# A nanobody against an XRE family transcriptional regulator

A methionine on a helix near the target's N-terminus is the most distinctive residue of this site, a greasy side chain with acidic residues on either side and lysines farther along. The target is an XRE family transcriptional regulator from Pseudomonadota, possibly a single domain of it, and the binder is a 120-residue nanobody. All structures and outcomes here come from computation, not from measurements of affinity.

Target sequence: MRMRSELMMSLDDLIKKKAWTQAEAARHLGITQPRVSELVNGKIQLFSLDQLMTLLARAGYRVEMKVKKIRAQKRAA

Starting nanobody: QVQLQESGGGSVQAGGSLRLSCVASGSISSFFSMDWYRQAPGKQRELVAGIISESILLYGDFVKGRFTISRDNAKNTVYLQMDSLKPEDTAVYYCAALRGGFGPRSRKYWGHGTQVTVSS

The two are predicted to dock like this:
């Protein structure tokens, strides 16, 4: 979904900036080359949010998610 | 068309703090992500932190909770608060913005960089 597509695009961008081949990405991410192909081709429904966060962690990046509560700014007793 | 201007760099001693700012010449809400990268001499440019949309934050493991990325959409500004600085944090820090969607149509824009120097 939207959050999964966002994490997948971040992984795709990281692979591009690292200049990894799909074989190199597979080794660094601990997955198969066909799995890397699914990732970079945006097959979002083949990946869970947890799997994508794990792949980012293997690439050396930690994900934080913030819940933004705009109305909570004026939380009175 | 997009211009990014970093500020806030400088020299500090180890353990010190700096806050970097990046002002964009367009609405930052139109970008997929706003990021901070760094490049030390002889090394590749590396992602330090990024904001994806408004709710997803990425940090390099080397940050270890010492840096905080944030944004102010009204001021078209992204910040990097850097605390507990170490000599290995010495680098030119670049603001970057990623426009476009997934795949080959994405576009990344870069600022000119701001120097951060941490002495022991």
């Amino acid at each position: 979904m939207r959050m999964r597509s966002e994490l997948m695009m971040s992984l795709d961008d990281l692979i591009k900036k690292k200049a990894w081949t799909q074989a190199e990405a597979a080794r660094h991410l601990g997955i198969t080359q066909p799995r890397v192909s699914e990732l970079v081709n945006g097959k979002i429904q083949l990946f869970s949010l947890d799997q994508l966060m794990t792949l980012l962690a293997r690439a050396g990046y930690r994900v934080e998610m913030k819940v933004k509560k705009i109305r909570a700014q004026k939380r009175a007793a | 068309q997009v211009q990014l201007q970093e500020s806030g760099g400088g020299s500090v001693q180890a353990g010190g703090s700096l806050r970097l700012s990046c002002v964009a010449s367009g609405s930052i809400s139109s970008f997929f992500s706003m990021d901070w990268y760094r490049q030390a001499p002889g090394k590749q440019r590396e992602l330090v932190a990024g904001i994806i949309s408004e709710s997803i934050l990425l940090y390099g493991d080397f940050v270890k909770g010492r840096f905080t990325i944030s944004r102010d959409n009204a001021k078209n500004t992204v910040y990097l608060q850097m605390d507990s600085l170490k000599p290995e944090d010495t680098a030119v820090y670049y603001c970057a913005a990623l426009r476009g969607g997934f795949g080959p149509r994405s576009r990344k824009y870069w600022g000119h960089g701001t120097q951060v120097t941490v002495s022991s």

Numbering is sequential along each chain rather than by an antibody scheme. In the starting model, the binder's CDR2 and adjoining residues pair backbone to backbone with the target strand around Arg62 to Lys66. The binder's Phe32 and Phe102 flank the methionine, target Met9, and its CDR3 reaches target Asp13, Lys16 and Lys17. Each variant is one edit to the nanobody, made on the best design so far and compared with it.

Variant 1. Ser106Tyr, in CDR3, is predicted to bind more tightly. The serine only grazes target Lys16, whereas the tyrosine lies against Lys16 and Asp13 and hydrogen-bonds to Asp13. The ring probably supplies the reach that serine lacks, with a hydroxyl suited to a carboxylate. The binder's Tyr37 also comes to rest on target Lys17, and its Leu98 on Asp13. The edit is carried forward.

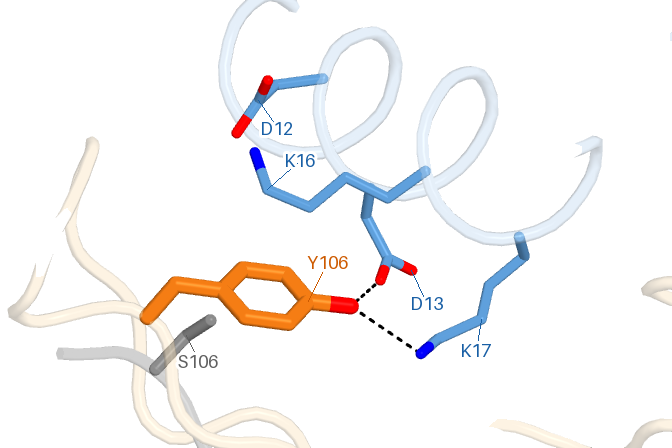
Ser106Tyr near target Asp12, Asp13, Lys16 and Lys17, with the old side chain in gray, the new one in orange and target residues in blue. These views use one predicted model apiece and draw its polar contacts as dashes; some don't hold up in repeat predictions, and the text doesn't count them.

Variant 2. Leu98Arg, in CDR3, is disfavored by the calculation. The leucine rests on target Asp13, but the arginine hydrogen-bonds to target Ser10 instead and forms no salt bridge. The binder's Phe32 and Ile56 both lose contact with target Glu6, and Ile56 also leaves Leu7. One new hydrogen bond apparently does not pay for the lost packing, and Leu98 stays.

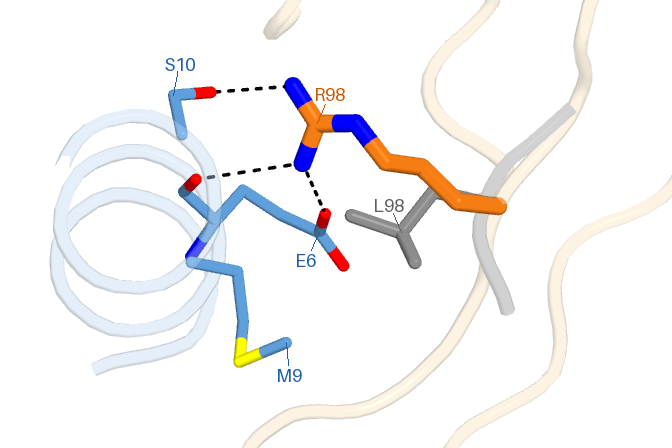
Leu98Arg near target Glu6, Met9 and Ser10, with the old binder laid onto the new pose.

Variant 3. With Gly101Glu, in CDR3, predicted affinity is much lower. Both residues make only glancing contact with target Met9. The binder's Tyr106 gains contact with Met9, but its Tyr37, Ile56 and Leu98 lose their packing on target Lys17, Glu6 and Asp13, respectively. The loop may need glycine's flexibility, or an added negative charge may be unwelcome near this acidic stretch. Gly101 is retained.

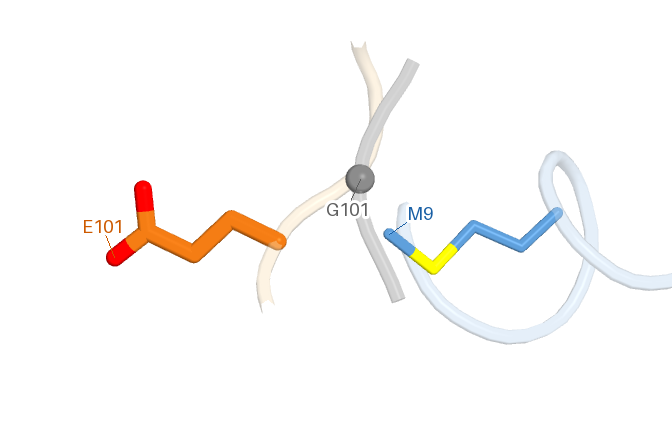
Gly101Glu beside target Met9, with the old binder laid onto the new pose.

Variant 4. Ser55Gly, in CDR2, is expected to hurt binding. The backbone hydrogen bond to target Lys66 survives, since it needs no side chain. The only loss is between the binder's Phe102 and target Val40, in another part of the interface, so the contacts offer no clear explanation. The edit is dropped.

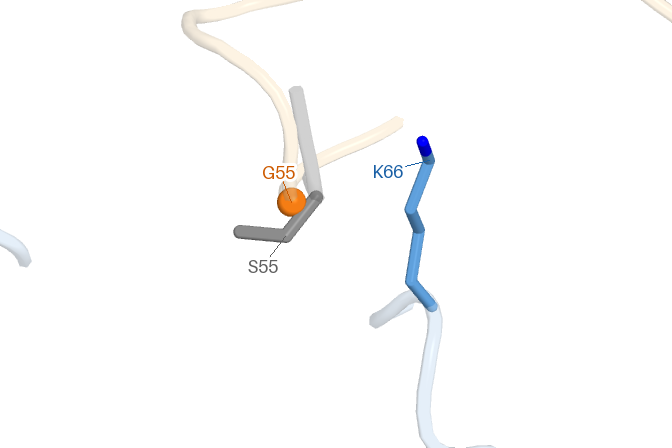
Ser55Gly beside target Lys66.

Variant 5. Leu58Ile, in CDR2, leaves predicted affinity about the same. The leucine sits against target Leu56, Tyr61 and Val63, while the isoleucine keeps only Tyr61. This hydrophobic patch seems to accept either shape, and the best design so far keeps leucine.

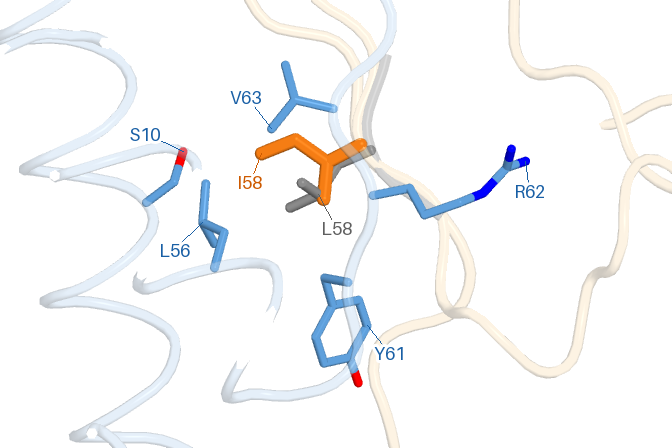
Leu58Ile near target Leu56, Tyr61, Arg62 and Val63.

Variant 6. Ile52Asn, in CDR2, is predicted to diminish binding sharply. The isoleucine lies against target Glu6, and with asparagine the complex cannot be placed with confidence, so there are no new contacts to interpret. The hydrophobic side chain may both cover the glutamate's carbon chain and support the shape of CDR2. Ile52 stays.

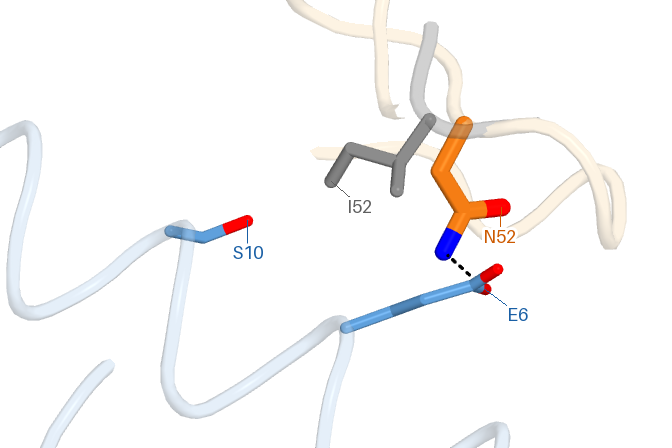
Ile52Asn near target Glu6 and Ser10.

Variant 7. Ser53Asn, in CDR2, is predicted to bind more weakly. The serine hydrogen-bonds to target Glu6, which the asparagine merely brushes. The binder's Leu58 also loses target Tyr61, and its Phe102 loses Val40. Asparagine can donate hydrogen bonds too, but the short hydroxyl probably fits the spacing better. Serine is kept.

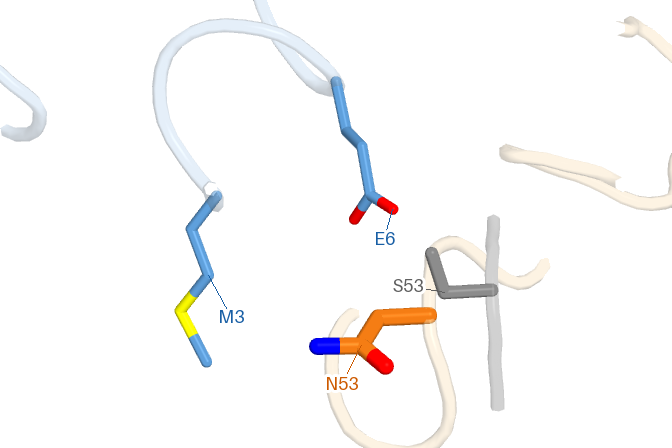
Ser53Asn near target Met3 and Glu6.

Variant 8. The calculation disfavors Leu98Val, in CDR3. Unlike leucine, which reaches target Asp13, valine makes no consistent contact with the target, and the binder's Tyr106 slips off target Lys16. Valine appears too short for the gap and is not adopted.

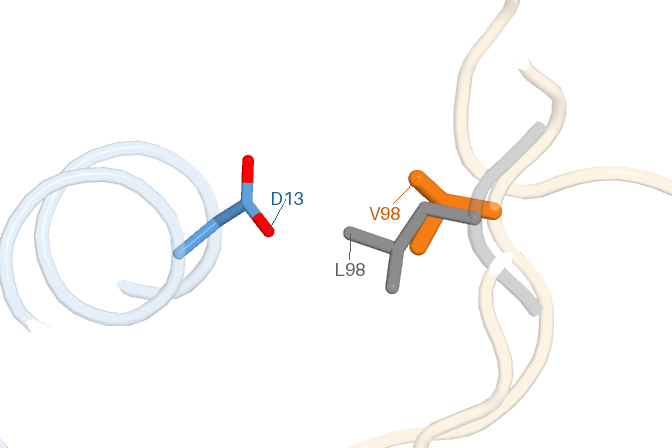
Leu98Val near target Asp13.

Variant 9. Leu98Pro, at the same CDR3 position, is predicted to bind far more weakly. The pose shifts, putting the proline against target Glu6 rather than Asp13. The binder's Phe32 leaves target Glu6 and Met9 for Arg2, and its Ser33 packs against Glu6 and hydrogen-bonds to it. Proline's constrained backbone and missing amide hydrogen may distort the base of the loop. The edit is discarded.

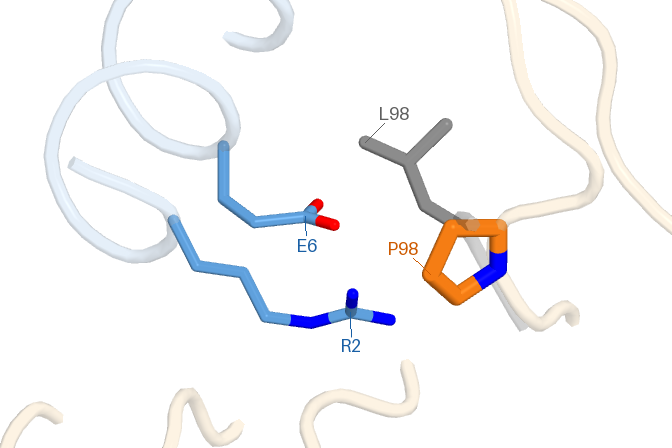
Leu98Pro near target Arg2 and Glu6, with the old binder laid onto the new pose.

Variant 10. Glu54Lys, in CDR2, makes no appreciable difference to predicted binding. The glutamate hardly meets target Lys68, and the lysine has no lasting target contact. Tolerance of a charge reversal suggests that this side chain points mostly into solvent. Glu54 remains.

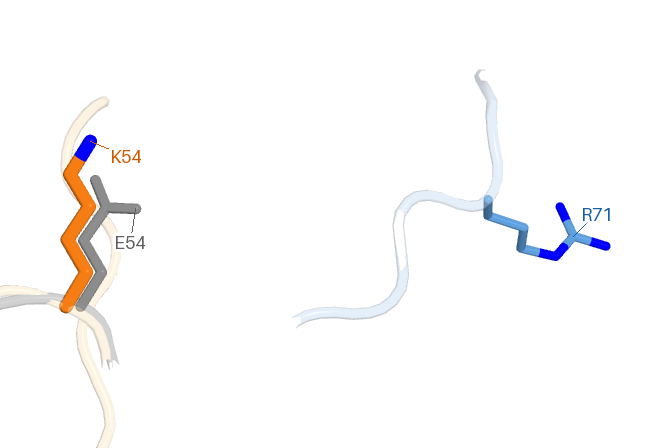
Glu54Lys with target Arg71.

Variant 11. Phe102Asn, in CDR3, is strongly disfavored by the calculation. The phenylalanine nestles among target Met8, Met9, Asp12, Val40 and Gly42, whereas the asparagine only skims Met9. A small polar group presumably leaves this largely nonpolar hollow unfilled. Phe102 stays.

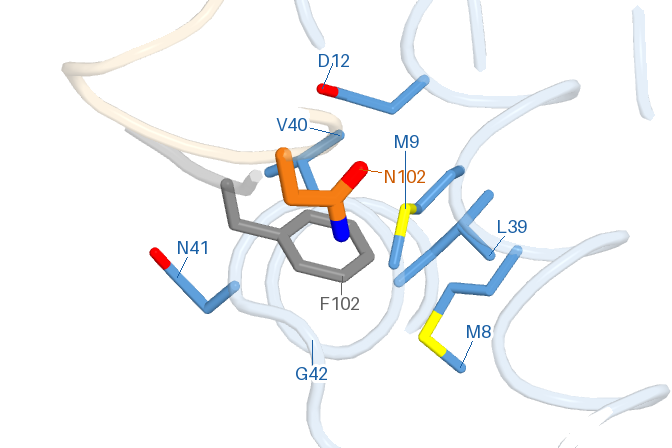
Phe102Asn among target Met8, Met9, Asp12, Val40 and Gly42.

Variant 12. For Phe32Tyr, in CDR1, predicted affinity is far lower. The phenylalanine covers target Glu6 and Met9, and the tyrosine keeps only Met9. The binder's Phe102 also loses target Val40, and its Tyr106 stops packing against Asp13. The added hydroxyl may lack room or a partner here, displacing the ring and unsettling CDR3. The edit is not taken up.

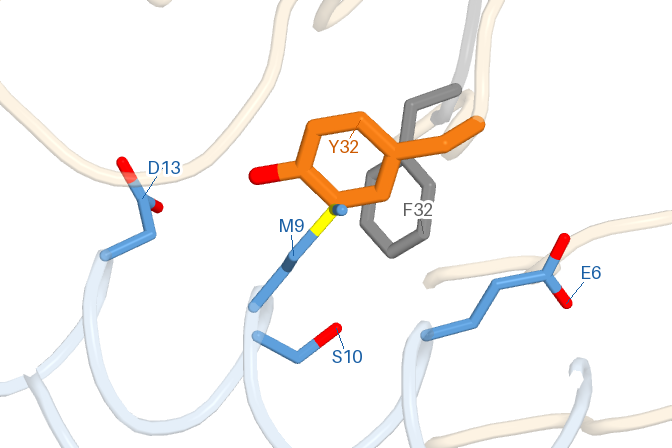
Phe32Tyr near target Glu6, Met9, Ser10 and Asp13.

Variant 13. Phe102Val, in CDR3, is expected to hurt binding greatly. Of the hollow that phenylalanine fills, valine reaches only target Met9. The binder's Leu98 gains contact with Met9, but its Tyr37 loses target Lys17 and its Ile56 loses Glu6. Together with the asparagine result, this suggests that the position needs size as well as nonpolar character. Phenylalanine is retained.

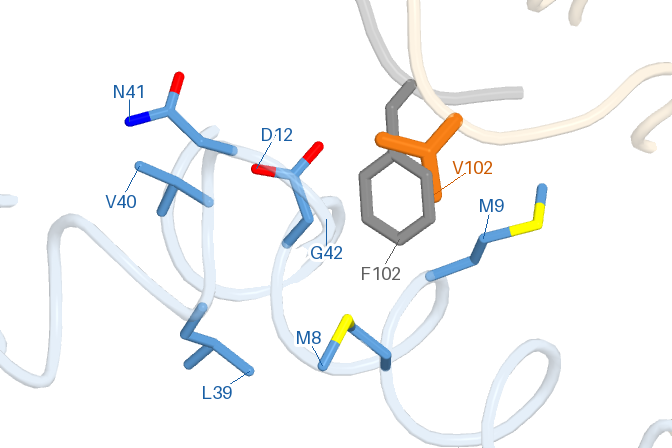
Phe102Val among target Met8, Met9, Asp12, Val40 and Gly42.

Variant 14. Lys108Ser, in CDR3, is predicted to boost binding. The lysine forms a salt bridge with target Asp13 but also lies against target Lys17, a like charge. The serine has little contact with either. The binder's Ala96 now packs against Lys17 and its Arg45 gains a backbone hydrogen bond with target Lys18, although Tyr37 loses a hydrogen bond to Asp13 and Leu58 leaves target Tyr61. Relief of crowding and repulsion near Lys17 plausibly outweighs the lost salt bridge. This becomes the best design so far.

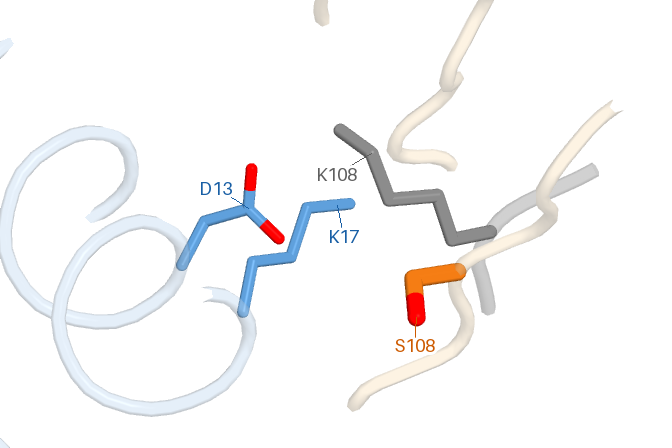
Lys108Ser near target Asp13 and Lys17.

Variant 15. With Phe102Ile, in CDR3, predicted binding is essentially unchanged. The isoleucine keeps the phenylalanine's contacts with target Met8, Met9, Asp12 and Asn41, and touches Val40 in place of Gly42. A sufficiently large hydrophobic side chain therefore seems to serve without being aromatic, though the valine and asparagine comparisons lack Ser108. Phe102 stays.

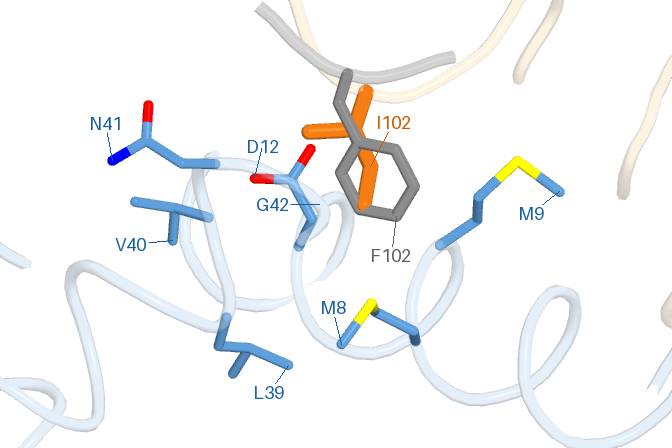
Phe102Ile among target Met8, Met9, Asp12, Val40, Asn41 and Gly42.

Variant 16. Asp35Glu, in CDR1, lowers predicted affinity. The aspartate sits near the like charge of target Asp13. The glutamate remains near it while adding a salt bridge to target Lys17. The longer side chain may worsen repulsion or crowding, but the contacts alone do not account for the decline. Asp35 is kept.

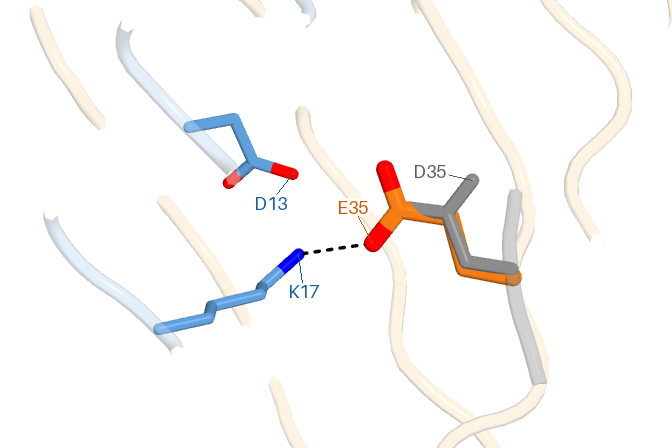
Asp35Glu near target Asp13 and Lys17.

Variant 17. Leu98Arg, in CDR3 and now alongside Ser108, is favored by the calculation. Where leucine only rests on target Asp13, arginine forms salt bridges with Asp12 and Asp13, packs against Met9 and Asp13, and hydrogen-bonds to the Met9 backbone. The binder's Ala97 also gains a backbone hydrogen bond with target Lys17. This sequence differs from the disfavored variant 2 only at position 108, which suggests that Lys108 competes with the arginine for Asp13 or repels it. The edit is carried forward.

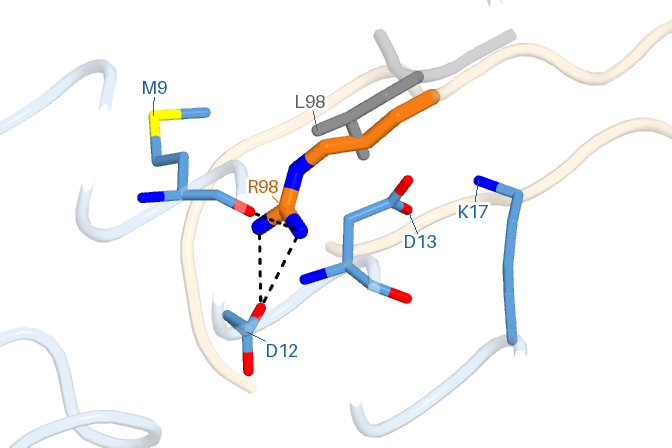
Leu98Arg near target Met9, Asp12, Asp13 and Lys17.

Variant 18. Leu58Ile, in CDR2 and now with Ser108 and Arg98 present, is neutral in the calculation. The isoleucine holds on to target Leu56 and exchanges Val63 for Tyr61. As in variant 5, either side chain seems adequate for the patch, and leucine remains.

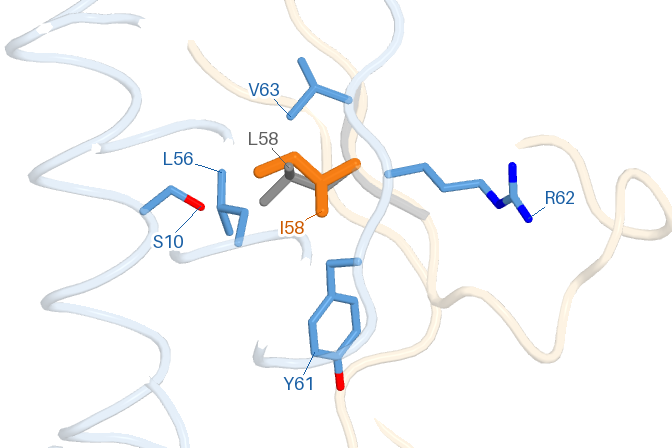
Leu58Ile near target Leu56, Tyr61, Arg62 and Val63.

Variant 19. Ser55Gly, in CDR2 of the same design, has no clear effect on predicted affinity. Both residues make the backbone hydrogen bond to target Lys66. The penalty seen in variant 4 does not recur, for reasons the contacts do not reveal. Ser55 stays.

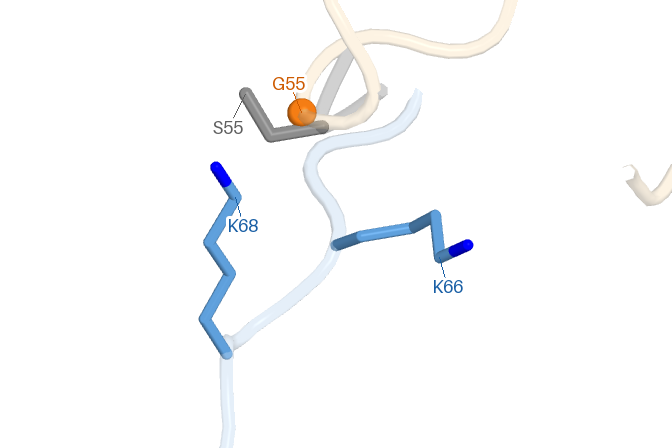
Ser55Gly near target Lys66 and Lys68.

The best design overall is variant 17, which carries Ser106Tyr, Lys108Ser and Leu98Arg. It is predicted to bind far more tightly than the starting nanobody, and its interface is modelled with confidence.

Final nanobody: QVQLQESGGGSVQAGGSLRLSCVASGSISSFFSMDWYRQAPGKQRELVAGIISESILLYGDFVKGRFTISRDNAKNTVYLQMDSLKPEDTAVYYCAARRGGFGPRYRSYWGHGTQVTVSS

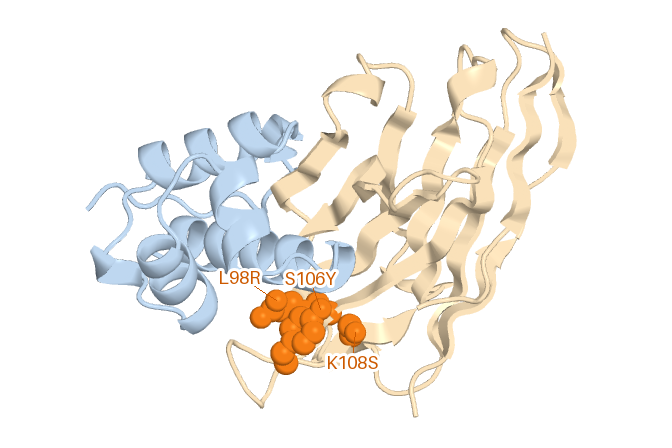
The whole final complex, with the target in pale blue, the binder in pale orange and the side chains that differ from the start as orange spheres.

Against this target, the predictions favor a binder that combines strand pairing with close coverage of the helix from Glu6 to Lys17. The binder's Ser55, Leu57, Tyr59 and Asp61 make backbone bonds to target Lys66, Glu64, Arg62 and Gly60, with leucine or isoleucine at binder position 58 covering the adjacent hydrophobic patch. Around target Glu6 and Met9, the preferred binder residues are Phe32, Ile52 and Ser53, plus a large hydrophobic side chain, phenylalanine or isoleucine, at 102. Target Asp12 and Asp13 are best met by arginine at binder position 98, provided 108 is serine rather than lysine, while tyrosine at 106 spans Asp13 and Lys16. Binder position 54 tolerates either charge.

The predictions argue against small side chains at binder position 102, valine or proline at 98, tyrosine at 32, asparagine at 52 or 53, and glutamate at 35 or 101. Because acidic and basic residues lie close together on this helix, a salt bridge is no guarantee of a predicted gain, and each charge is best judged together with its neighbours on both chains.